# Side-chain swaps in a minibinder against a bacterial PIN domain

The target, a bacterial PIN domain-containing protein: MLLLDTCTLLWLVLDQDKLSARAKEAIQKNRASLFVSGISGFEVALLVKKGQLQLPISPNLWMQNCLRLHGLGEIPISIEVASQSVFLKEIHKDPADRFIIATAIANKLSILTPDKKIAEYSHVKVIW

The starting design, a 90-residue minibinder: MSDETIREMLKEAVKYGNLGISDEEIDAMTGEEALERIREIKDRYKDTNYMLYGLANAQLTALTSPDEIDREFARDAIDTISELYLPAQQ

The site on the target is mostly helical. It includes a hydrophobic patch formed by L12, V13, L14 and W62, with the loop residues D15 and Q52 to I57 nearby. K24, Q28 and R31 make one polar flank, while N65, R68, L69 and H70 line another stretch. The binder meets this surface with its helices 4 and 5.

All structures and effects here come from computational prediction, and none has been confirmed by experiment. Each mutant is built on, and compared with, the best design so far, which I call the incumbent. Swaps are always in the binder, and target residues are identified as such.

## The two helices at target residues 13 to 17

Here's my read on Y50->D/A58->Y/T61->H: probably a large loss in affinity. In the starting design, Y50 on helix 4 lies against target L14 and L53, while A58 and T61 only graze target Q16 and D17. The model cannot place the mutant with any confidence, so there are no new contacts to inspect. Aspartate trades a broad ring for a charge beside two leucines, and the other swaps add bulk at the edge of the site. Any of the three could be responsible.

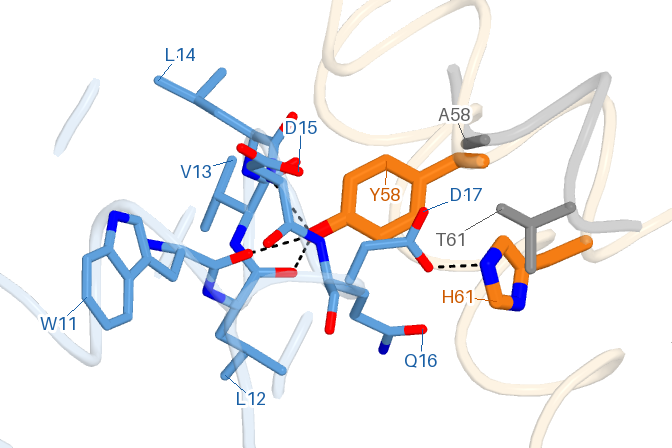
A58->Y and T61->H beside target residues W11 to D17, with old side chains in gray, new ones in orange and target residues in blue. Here and below, any dashes link polar atoms that lie close in one sampled model; the discussion ignores those that don't recur across predictions.

The model estimates that I81->L boosts binding. This helix 5 position moves its contact from target L14 to V13, and binder F73 loses touch with target L19. Both side chains are hydrophobic and equal in size, so I suspect shape is what counts: leucine branches farther from the backbone and may sit more easily against this patch. L81 goes into the incumbent.

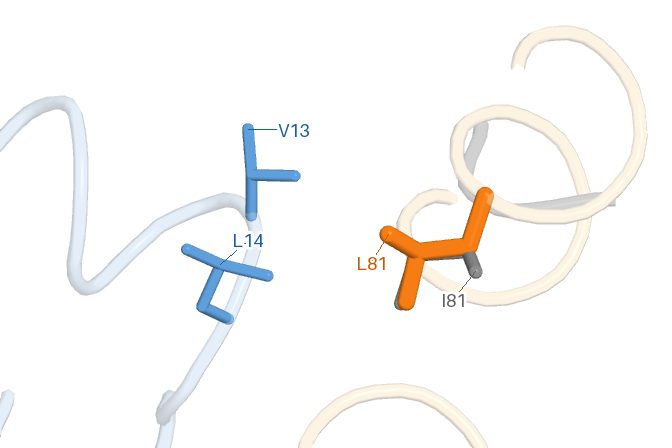
I81->L with target V13 and L14.

In the I69->L/A74->I/L81->F variant, predicted recognition of the target is much poorer. All three positions are on helix 5, where I69 rests on target Q28, A74 brushes Q16 and L81 meets V13. No reliable docking emerges for the mutant. Enlarging both 74 and 81 could hold the helix off the surface, though the swaps are not tested separately.

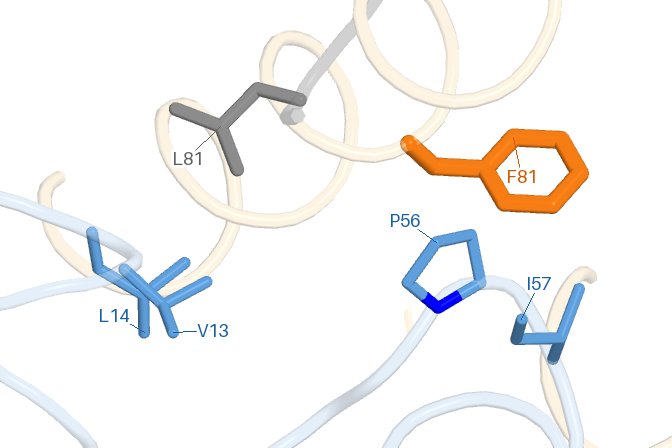
L81->F near target V13, L14, P56 and I57.

## Helix 4 and the target loop around Q54

T48->I/M51->L/N57->R likely makes the binder far looser than the incumbent. M51 has the substantial contacts here, with target P56 and W62. T48, in a binder loop, skims target Q54, and N57 skims D15, Q16 and D17. The mutant's position on the target is unresolved. Leucine may lack methionine's reach and flexibility, but the larger residues at 48 and 57 are also suspects.

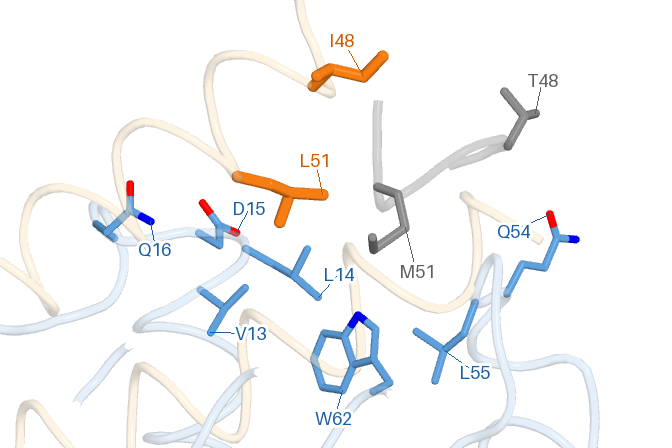
M51->L and T48->I, laid onto the earlier design's pose, with target V13 to Q16, Q54, L55 and W62.

Basically, Y50->H leaves predicted binding about where it is. The incumbent's tyrosine touches target L14 and D15 and hydrogen-bonds to D15. Histidine instead lies against target L53 and hydrogen-bonds to the backbone of Q54. That looks like an even trade between two rings that each offer a surface and a polar group. The incumbent keeps Y50.

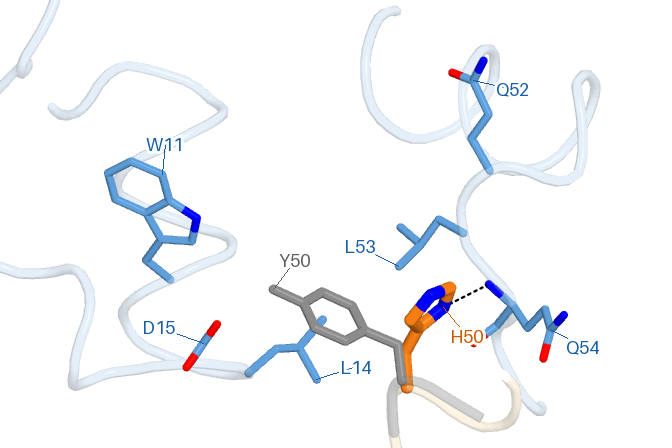
Y50->H among target W11, L14, D15 and Q52 to Q54.

## Helix 5 along target K24, Q28 and R31

The calculations indicate that F73->L favors complex formation. Phenylalanine contacts target L12, K24 and I27. Leucine keeps K24, gives up the other two, and the residue now makes a backbone hydrogen bond to target Q16. Elsewhere, binder T80 gains contact with target C66, while binder E72 loses a salt bridge to target R31. My inference is that the smaller side chain lets the helix settle better, which would explain a gain despite the lost hydrophobic contacts. L73 is carried forward.

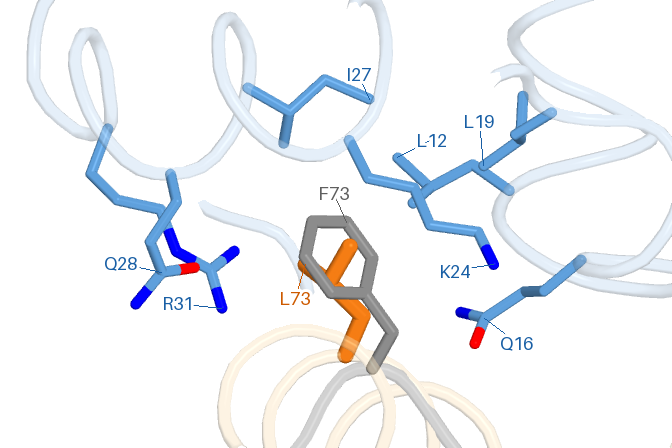
F73->L with target L12, Q16, L19, K24, I27, Q28 and R31.

My read on D76->S is a probable loss in affinity. D76 forms a salt bridge with target R31, whereas serine, shorter and uncharged, makes only glancing contact with R31 and H70. The missing charge pair is the natural explanation, and D76 stays.

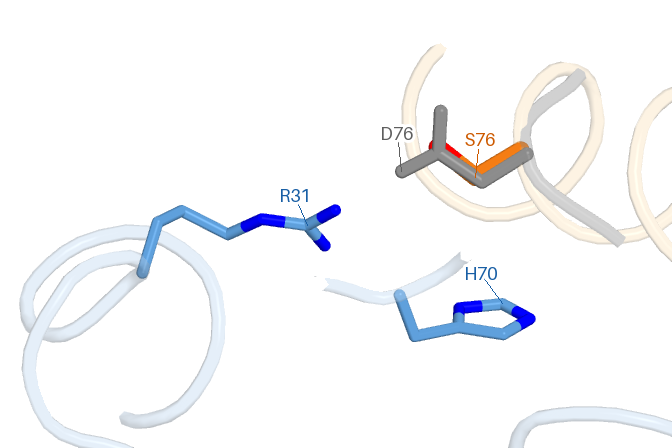
D76->S beside target R31 and H70.

## Target D15, Q54 and N65

The model estimates that Y50->H/Y53->F/P87->I boosts binding greatly. Position 50 again leaves target L14 and D15 for L53, and this time the histidine hydrogen-bonds to both the backbone and the side chain of target Q54. F53 keeps its ring against target D15 but lacks the hydroxyl for the old hydrogen bond. On helix 5, P87 has no consistent target contact, while I87 reaches target N65, which binder L84 stops touching.

Replacing proline may also steady the helix, because proline has no backbone NH to donate. Y50->H alone makes little difference in the earlier background, so the gain may come from the other swaps or from the combination. All three enter the incumbent.

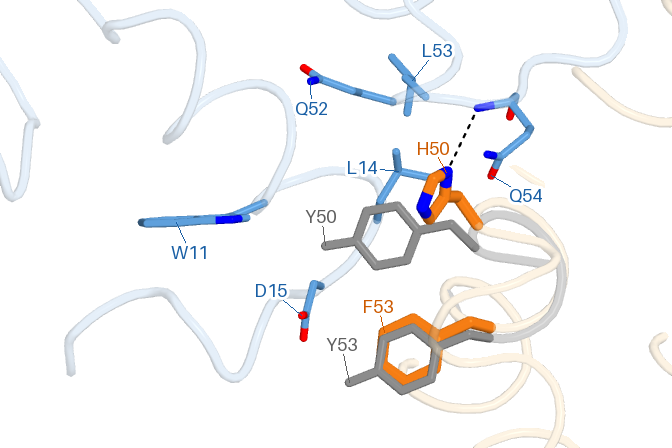
Y50->H and Y53->F with target W11, L14, D15 and Q52 to Q54.

## The rim at target E25

In the I69->T variant, predicted recognition is essentially intact. Isoleucine touches target K24, E25 and Q28. Threonine keeps K24 and Q28, and binder L73 picks up a contact with Q28. These are polar neighbors, which may be why a smaller, more polar side chain with the same branching serves about as well. I69 remains in the incumbent.

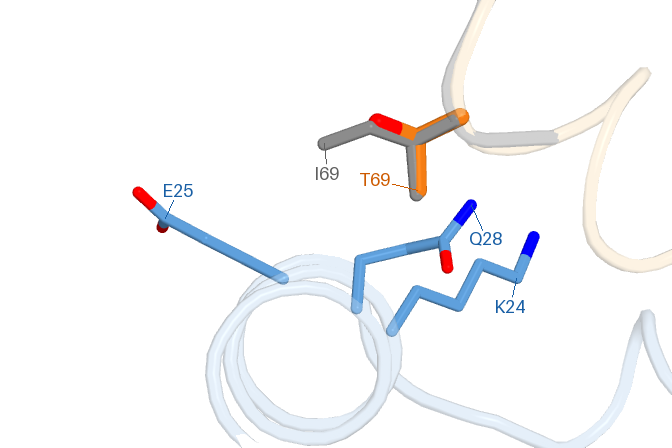
I69->T against target K24, E25 and Q28.

## Around target W62 and D15

M51->R/N57->D/L84->F likely gives a much looser binder. M51 and L84 both lie against target W62, M51 also meets P56, and N57 sits lightly by target D15 to D17. The prediction finds no trustworthy arrangement for this mutant. Each swap has a plausible cost: arginine brings charge to a hydrophobic patch, aspartate approaches two target aspartates, and phenylalanine may crowd the tryptophan.

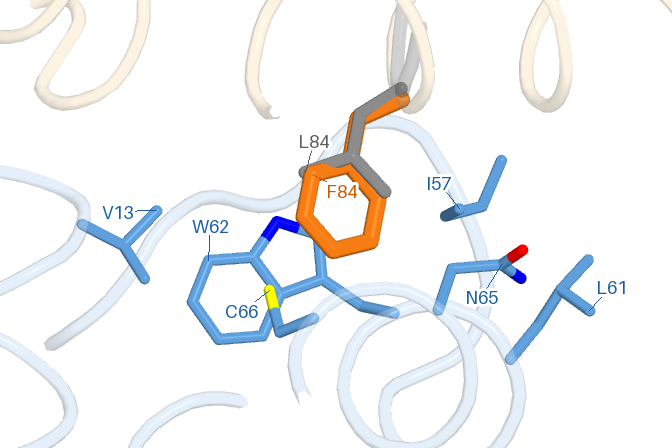
L84->F, laid onto the earlier design's pose, with target V13, I57, L61, W62, N65 and C66.

Basically, M51->S/F53->L/E72->M pushes predicted binding sharply downward. The incumbent uses these positions to cover target P56 and W62, to lie against D15, and to hydrogen-bond to Q28, respectively. Where the mutant would sit is unclear. Serine is probably too short to replace methionine, leucine has no flat ring, and methionine is a poor hydrogen-bond partner, so the damage could be shared.

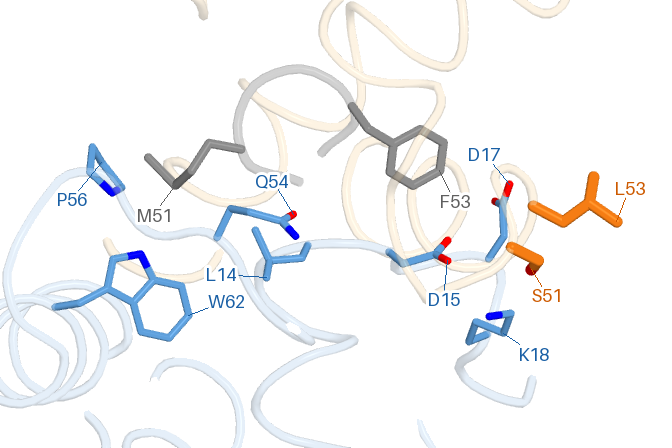
F53->L and M51->S, laid onto the earlier design's pose, with target L14, D15, D17, K18, Q54, P56 and W62.

## Charges near target D17 and L69

The calculations indicate that K42->E strongly disfavors complex formation. K42 is on helix 3 and makes only marginal contact with target D17, yet the mutant cannot be docked convincingly. So light a contact doesn't explain so large an effect. Charge acts at a distance, though, and glutamate may be repelled by the target's D15 and D17, or may unsettle the binder itself.

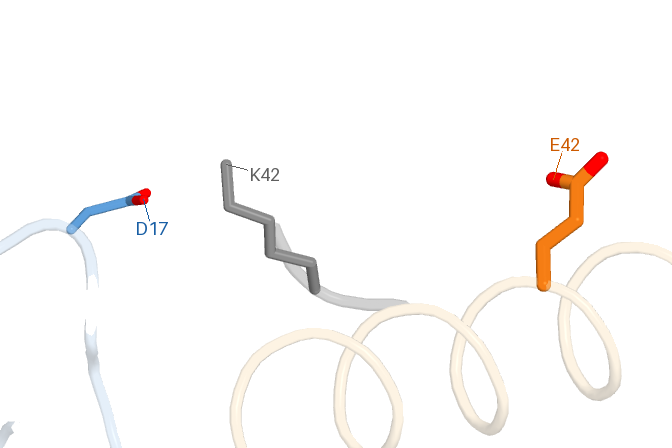
K42->E, laid onto the earlier design's pose, near target D17.

For E83->K, my read is probably a large drop in affinity. In the incumbent, E83 on helix 5 rests against target L69, and the mutant has no dependable placement. Lysine could supply a similar stretch of hydrocarbon, so charge seems the likelier issue. E83 forms a salt bridge with target R68 in the starting design, which suggests a positive neighbor close enough to repel lysine.

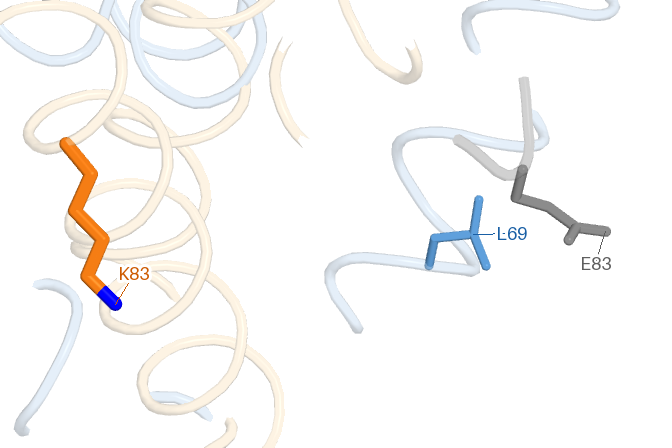
E83->K, laid onto the earlier design's pose, beside target L69.

## Binder position 53 and its neighbors

The model estimates that F53->M greatly diminishes binding. Phenylalanine lies against target D15, but methionine finds no lasting contact with the target. The binder shifts on the surface, and its M51 loses target W62. Since this is a single swap, it shows that being hydrophobic is not enough here. The rigid ring may help hold helix 4 in position.

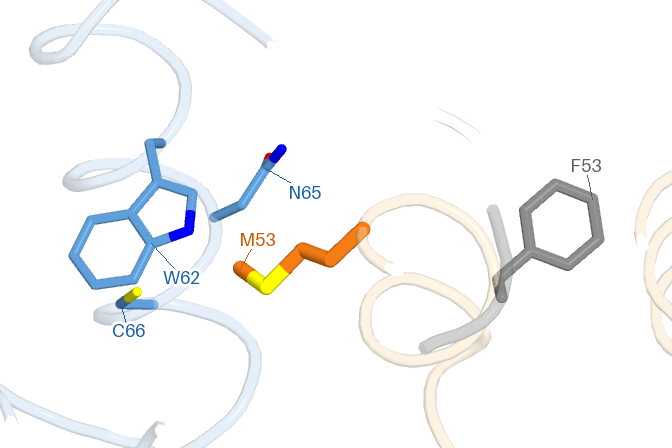
F53->M, with the old binder laid onto the new pose and target W62, N65 and C66 drawn.

In the M51->K/F53->M/L84->F variant, recognition is predicted to be far poorer. The swaps alter the residue against target D15 and both residues on W62, and no credible complex results. F53->M is very costly by itself, so this mutant says little about the lysine at 51 or the phenylalanine at 84.

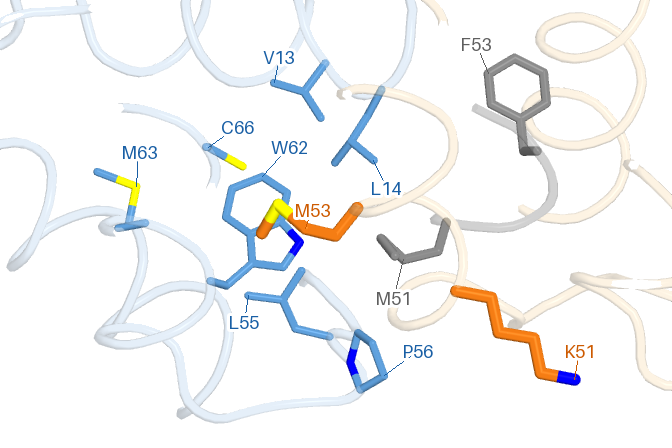
M51->K and F53->M, laid onto the earlier design's pose, with target V13, L14, L55, P56, W62, M63 and C66.

K42->L/F53->Q/I87->W likely makes the binder much looser than the incumbent. It removes the positive charge near target D17 and the ring on D15, and puts a much bulkier residue where I87 meets N65. The model does not settle on a binding mode. Losing the ring fits the other results at 53, but the swaps at 42 and 87 could contribute too.

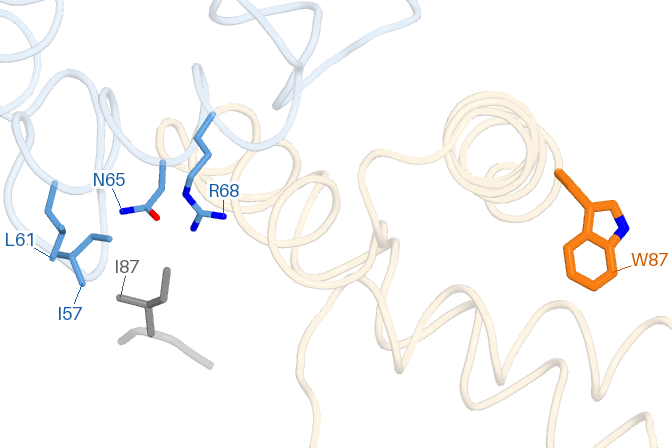
I87->W, laid onto the earlier design's pose, with target I57, L61, N65 and R68.

## Helix 5 at target R68 and L69

Basically, E83->R drives predicted binding steeply down. The glutamate's contact is with target L69, and the arginine mutant has no well-defined position. Two differently shaped positive residues give the same result here, which strengthens the inference that charge is the problem, perhaps through target R68.

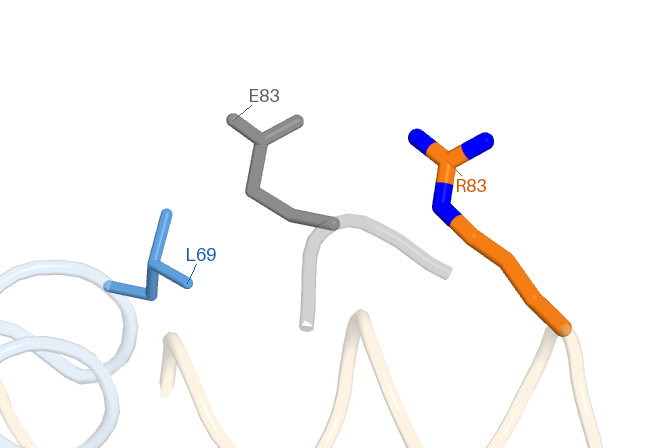
E83->R, laid onto the earlier design's pose, beside target L69.

## What the predictions favor

The best design overall carries Y50->H/Y53->F/F73->L/I81->L/P87->I. It is predicted to bind far better than the start, with a confidently modelled interface.

Its sequence: MSDETIREMLKEAVKYGNLGISDEEIDAMTGEEALERIREIKDRYKDTNHMLFGLANAQLTALTSPDEIDRELARDAIDTLSELYLIAQQ

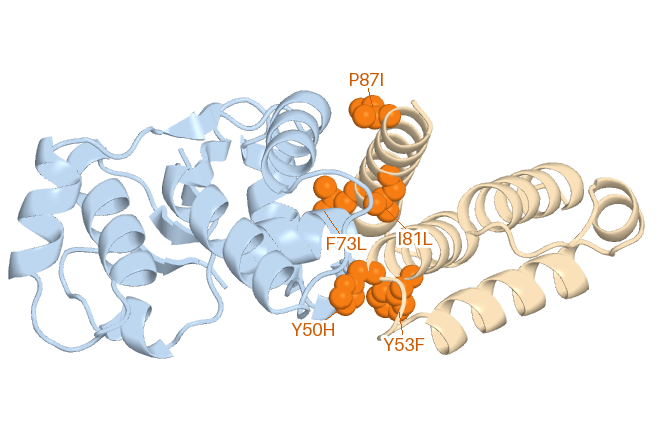
The whole final complex, with the target in pale blue, the binder in pale orange and side chains that differ from the start as orange spheres.

On binder helix 4, the predictions favor an aromatic ring at 53 against target D15. Position 50 accepts tyrosine or histidine, with histidine hydrogen-bonding to target Q54 in the best design. M51 covers target P56 and W62 and looks worth keeping, although it is only ever replaced alongside other swaps.

On helix 5, they favor medium-sized aliphatic residues: leucine at 73 by target K24 and at 81 on V13, with L84 on W62 and I87 on N65 supported less directly. Position 69 tolerates isoleucine or threonine. Polar contacts complete the interface, with D70 paired to target K24, D76 to R31, and E72 and T80 hydrogen-bonded to Q28 and H70.

The predictions argue against replacing the ring at 53, removing the acid at 76, or putting a positive charge at 83 or a negative one at 42. Extra bulk at 58, 74, 81 or 84 also deserves caution, though that evidence comes only from combined swaps.